The target is 6,7-dimethyl-8-ribityllumazine synthase from the Bacteroidota/Chlorobiota group.

Target sequence: MKVSIIYSRFNPEITSGLLEGAKKALKDKGIEERDIEIIDVPGAYEIPIVMEALCAKINRPDAVVLLGCIIKGETAHFEYVSGPVSDSIVRISYENMMPCGFGVLTTYNDEQAEQRSQLPPDSENNKGYEAALVAIEMYEKINNI

Starting minibinder sequence: SVREYYERRGEKMFELAREFLEEFMRTPLAFAALRSMRKQFERQLARLKTAEELEALYREYFEGFMEYVRERGGVSEEALERLREKHEAIR

A model of the two together, with the target as the first chain:
Amino acid sequence: MKVSIIYSRFNPEITSGLLEGAKKALKDKGIEERDIEIIDVPGAYEIPIVMEALCAKINRPDAVVLLGCIIKGETAHFEYVSGPVSDSIVRISYENMMPCGFGVLTTYNDEQAEQRSQLPPDSENNKGYEAALVAIEMYEKINNI
Amino acid sequence: SVREYYERRGEKMFELAREFLEEFMRTPLAFAALRSMRKQFERQLARLKTAEELEALYREYFEGFMEYVRERGGVSEEALERLREKHEAIR
């Protein structure tokens, strides 16, 4: 199973925790490092276009794990980023039949993001861990229909 | 024309690949990947002009399909070699 992780560098202490969570979950499920591609992007807004580009590859991934952190600020930036990112990811996933784990945090404050990106990770304390498990499960379910 | 030649060869290549998946890798995601490959091939084919570019594109997609199948396992090297032989017979 070939998995691509796309992670945002924005809020790096949060997203590094998500990345470690996702990697741990993939390892726990027996996915070897050689079958994992990791791609970093500046912010969550850049995730959908990279996902689309991966879907267009000849040797595209079997599933993607998407990691980012968008924290509500004092401006409308939160809504202008979080909505379009989520909507685009759903559309790209079903239009390409690409199994997807959604680990882009959209929280009201830093504390909520920290609580969802803890290490050592599990499916309850780390959204990146959970997102990777979802990607694997959806890959398996779709292939067994 | 040279374009018509590669359009016809492309059609035969993707039909061969579809038949191979039907026999050896019958999963919804493999068929989705093949549909994506075919769409991208057709889009790029329409943009390229020279026989050299068209041949390179054609070979890139066939070898890409071979790599896609090989990397996912569950298909013997004998089956892959037979696929290559059938592909080489395409006129």

All structures and binding effects described here are computed rather than measured.

## Candidate 1

The L29F and A33M mutations are predicted to hurt binding badly. In the starting binder, L29 lies against target M97, P99, Y139, I142 and N143, and A33 against target R60. The mutant cannot be placed reliably. Larger side chains may crowd this face of helix 2, although either mutation could be responsible.

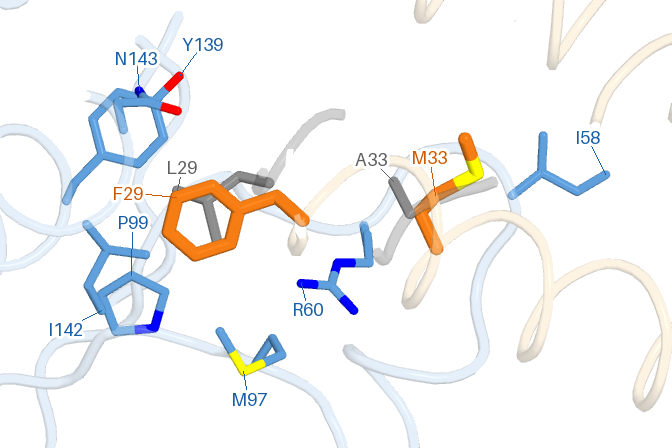
L29F and A33M near target R60, M97, Y139 and I142, with old side chains gray, new ones orange and target residues blue. Dashes in these pictures mark polar contacts in a single prediction; some don't hold up in repeat predictions, and the text doesn't count them.

## Candidate 2

The sequence containing A32R and R72I is predicted to bind far more loosely. Binder A32 rests on target M97, while R72 forms a salt bridge with target D62 and hydrogen bonds to N59 and the R60 backbone. No convincing complex emerges, perhaps because isoleucine cannot supply those polar bonds, or because arginine is too bulky at position 32.

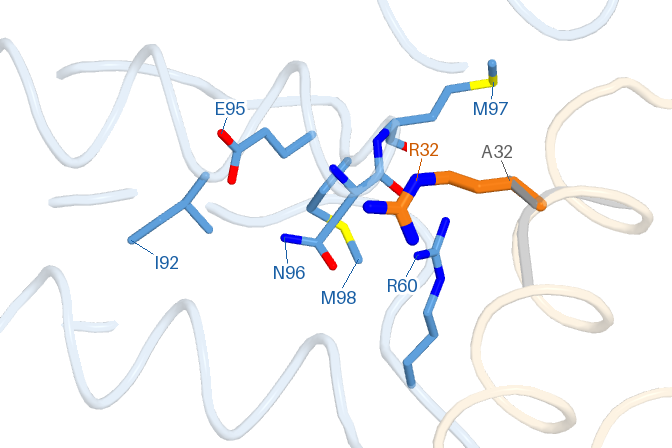
A32R, overlaid on the earlier pose, near target E95, N96 and M97.

## Candidate 3

If the binder receives E60K and R72N, it is expected to bind much less strongly. Binder E60 originally touches target I58, but the mutant's placement is uncertain. Asparagine, like isoleucine, lacks the charge to pair with target D62, which suggests that R72 matters, though neither candidate isolates it.

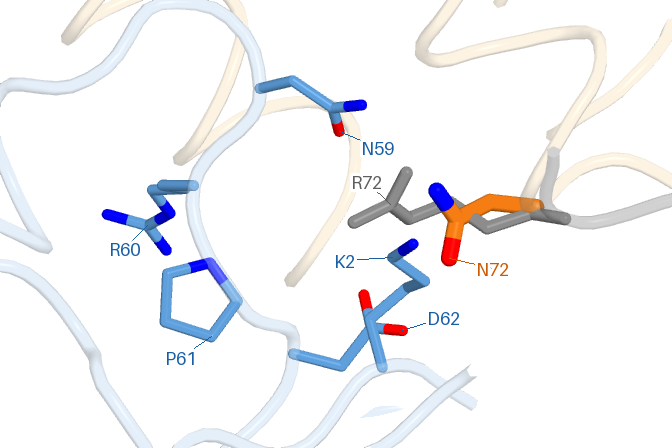
R72N, overlaid on the earlier pose, near target N59, R60 and D62.

## Candidate 4

The M37F and Y61L mutations seem to hurt modelled binding. Both positions still contact target I58, but binder P28 leaves target I142, and L29 loses its backbone hydrogen bond to target N143. Reshaping the packing around I58 may therefore shift the start of helix 2.

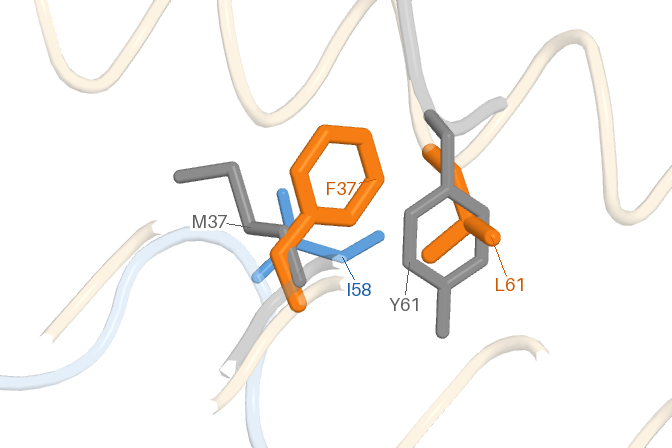
M37F and Y61L around target I58.

## Candidate 5

The sequence containing L29I and S36N is predicted to bind more tightly and becomes the current lead. Binder I29 keeps the leucine's contacts except target M97. N36 preserves the serine's hydrogen bond to the target C55 backbone and adds one to target N96. The longer amide plausibly helps by bridging these partners, but its effect cannot be separated from that of I29.

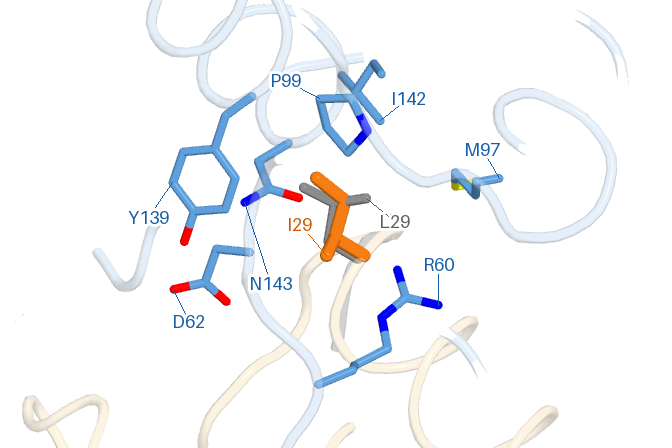
L29I among target M97, P99, Y139, I142 and N143.

## Candidate 6

With G64D and E71Y, the current lead is expected to bind much less strongly. Binder D64 presses on target I58, which glycine only grazed. Y71 exchanges the glutamate's salt bridge to target K2 and hydrogen bond to N59 for packing against M1, K2 and D35, with hydrogen bonds to D35 and the M1 backbone. Meanwhile, binder P28 and I29 lose target N143, suggesting that the new contacts come at the cost of seating helix 2.

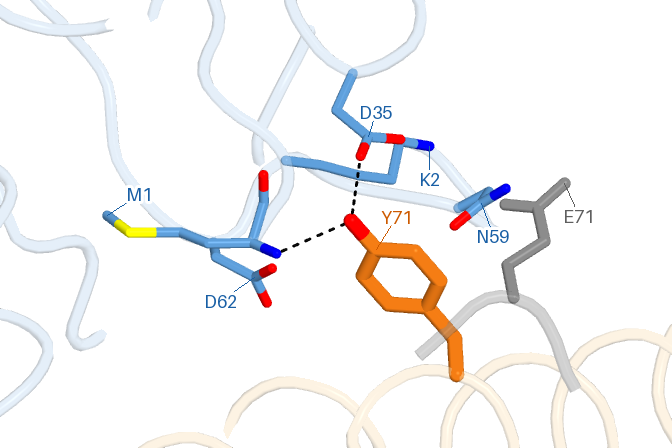
E71Y near target M1, K2, D35 and N59.

## Candidate 7

The N36P and M37L mutations appear to weaken predicted binding severely. Binder N36 had bonded to target C55 and N96, and M37 had touched target I58; the mutant has no dependable placement. Proline lacks the amide side chain and tends to disrupt helices, making it a likely cause, although M37L may contribute.

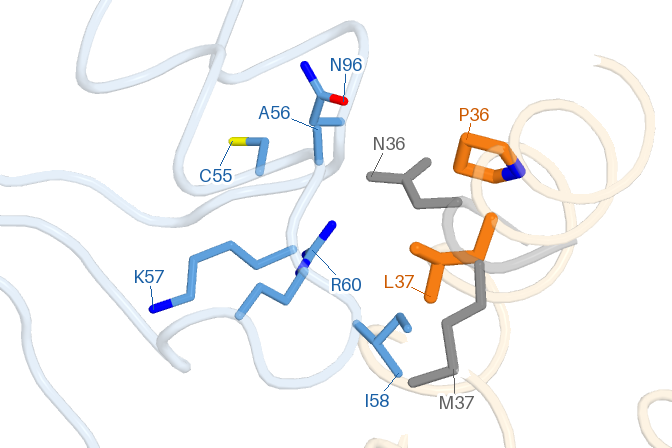
N36P and M37L near target C55, I58 and N96.

## Candidate 8

The sequence containing P28K and Q40N binds more tightly in the prediction, and both mutations join the current lead. Where proline lay against target I142 and N143, K28 lies against I142 and I145, hydrogen bonds to the I145 backbone, and bonds through its own backbone to N143. N40 replaces the glutamine's packing on target A56 with a hydrogen bond to that residue's backbone. Binder R72 also gains contact with target K2. The added polar bonds may secure helix 2, with either mutation contributing.

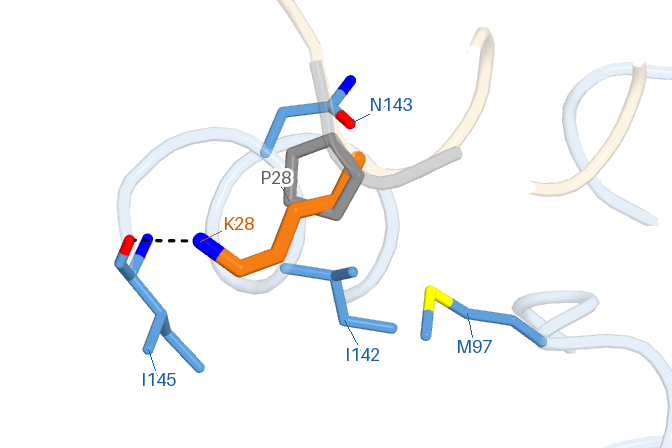
P28K near target I142, N143 and I145.

## Candidate 9

If I29A and Y68H are introduced, binding is expected to be far weaker. In the current lead, I29 touches target M97 as well as P99, Y139, I142 and N143, whereas Y68 only skirts the target loop around N59. No reliable complex is found. Alanine probably leaves the largely hydrophobic patch underfilled, though a cost from histidine cannot be excluded.

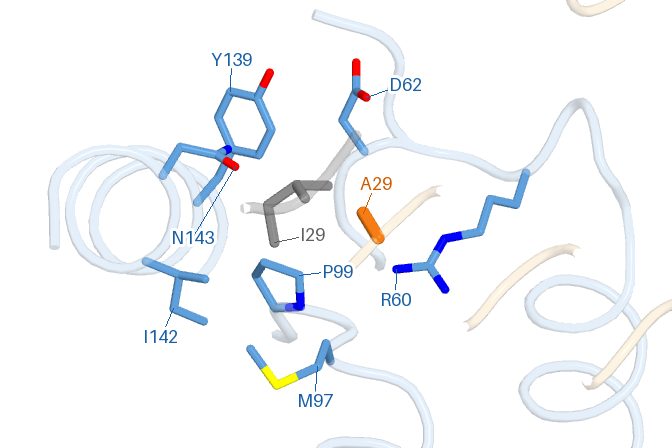
I29A among target M97, P99, Y139 and I142.

## Candidate 10

The E71D mutation seems to help modelled binding and is carried into the current lead. Aspartate retains the salt bridge to target K2 and the hydrogen bond to target N59, and binder Y68 now settles against N59. The shorter acid may hold the same partners with less flexibility, or let helix 3 sit closer.

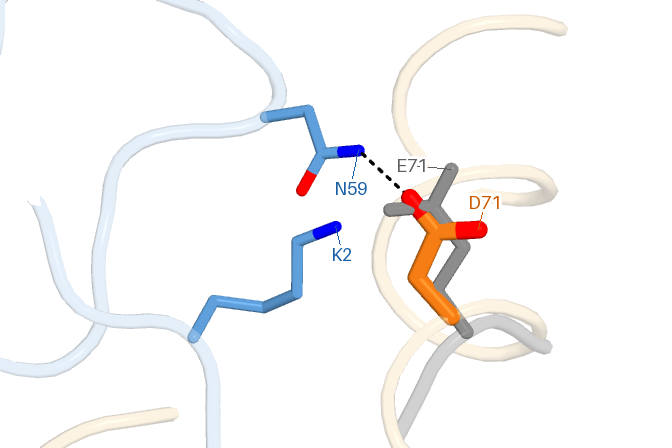
E71D beside target K2 and N59.

## Candidate 11

The sequence containing E60G is predicted to bind more loosely. Glutamate lies against target I58, whereas glycine scarcely reaches it. The loss probably reflects the missing side-chain packing, and glycine may also make helix 3 less stable.

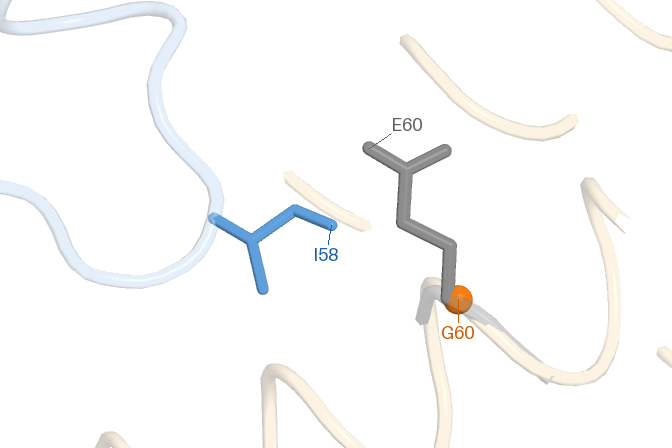
E60G beside target I58.

## Candidate 12

If the binder carries L45M, it is expected to bind about as strongly, and the current lead is retained. Neither side chain makes lasting contact with the target, consistent with a neutral exchange outside the interface.

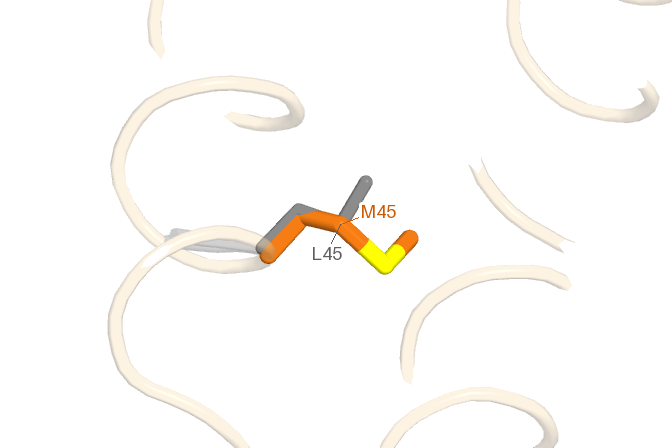
L45M, with no target residue close enough to draw.

## Candidate 13

The G64P and E67D mutations are predicted to do substantial harm to binding. Binder P64 meets target I58 more fully than glycine does, but E60 loses its contact with I58. Position 67 only brushes target N59 with either acid. Proline may distort helix 3 or, like aspartate earlier, occupy space needed for a close approach.

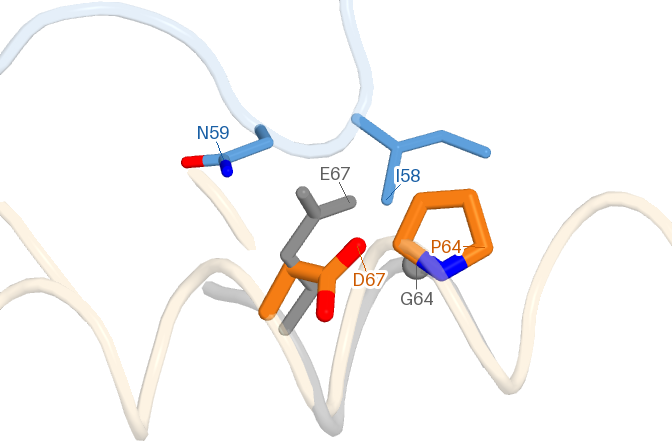
G64P and E67D near target I58 and N59.

## Candidate 14

The sequence containing K86R shows essentially unchanged predicted affinity and is not carried forward. This position in helix 4 has no consistent target contact with either residue, and the positive charge is conserved.

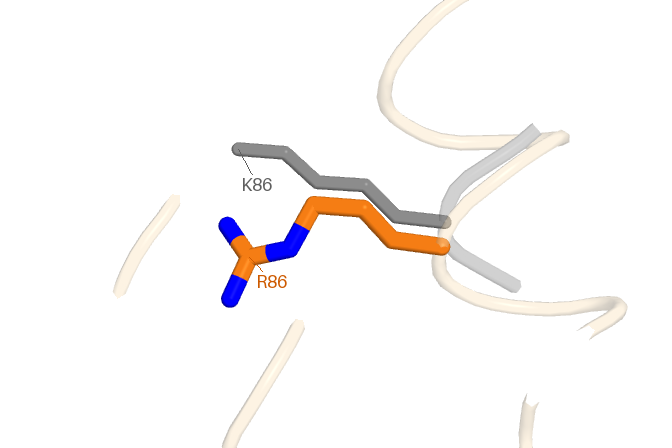
K86R, with no target residue near enough to show.

## Candidate 15

With T27Y and D71I, the binder is expected to bind less strongly. Loop residue Y27 touches target N143 as threonine did. I71 still reaches target K2 but forfeits the salt bridge and the hydrogen bond to N59. Binder K28 also loses target I142, and R72 loses target K2. As with E71Y, removing the acid is a plausible cause, though it is not tested alone.

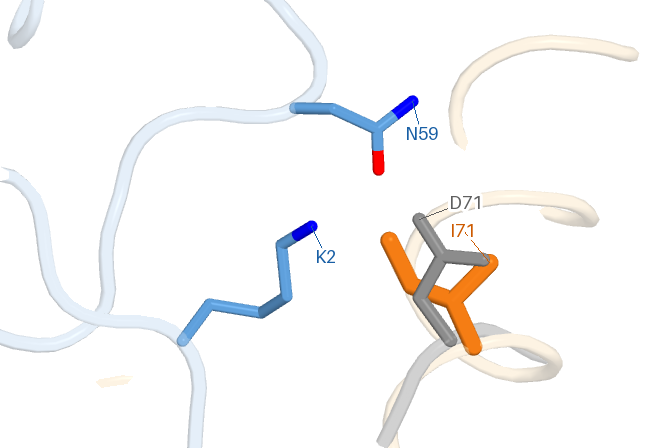
D71I beside target K2 and N59.

## Candidate 16

The I29L and G64S mutations seem to hurt computed binding greatly. Leucine, the starting residue, makes the same contacts as isoleucine. S64 turns the glycine's glancing contact with target I58 into packing, while binder R72 loses its packing against target D62. These modest changes do not fully explain so large a drop, although a side chain at position 64 may again interfere with the fit.

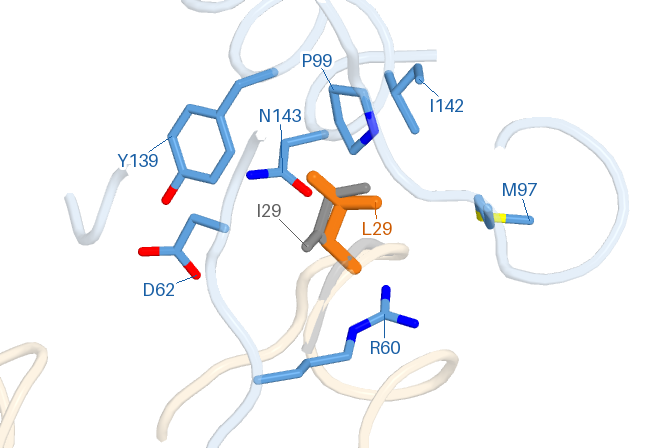
I29L among target M97, P99, Y139, I142 and N143.

## The final design

The best design is candidate 10, which carries P28K, L29I, S36N, Q40N and E71D. It is predicted to bind far better than the starting design, and its interface is modelled with confidence.

Final sequence: SVREYYERRGEKMFELAREFLEEFMRTKIAFAALRNMRKNFERQLARLKTAEELEALYREYFEGFMEYVRDRGGVSEEALERLREKHEAIR

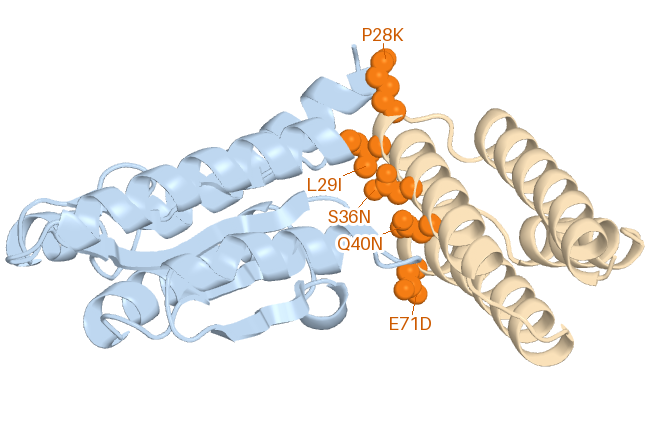
The whole final complex, with the target pale blue, the binder pale orange and side chains that differ from the start as orange spheres.

## What the predictions favor

On binder helix 2, the predictions favor a branched hydrophobic residue at position 29, covering target M97, P99, Y139 and I142, with alanines retained at 32 and 33. Hydrogen-bonding residues flank this patch: K28 engages target N143 and I145, N36 bridges target C55 and N96, and N40 reaches the target A56 backbone. The mutations here arrive in pairs, so their individual worth is unresolved.

On helix 3, the predictions favor complementary charges: an acid at 71, preferably aspartate, for target K2, and arginine at 72 for target D62, both also bonding to target N59. Binder E60 and Y61 join M37 in packing around target I58, while glycine appears to suit position 64.

The predictions argue against glycine at 60. Less certainly, because the evidence comes from paired mutations, they disfavor alanine or phenylalanine at 29, bulk at 32 or 33, proline at 36, reshaping of 37 and 61, a side chain at 64, and loss of charge at 71 or 72. Conservative mutations outside the interface, at 45 and 86, offer no predicted gain.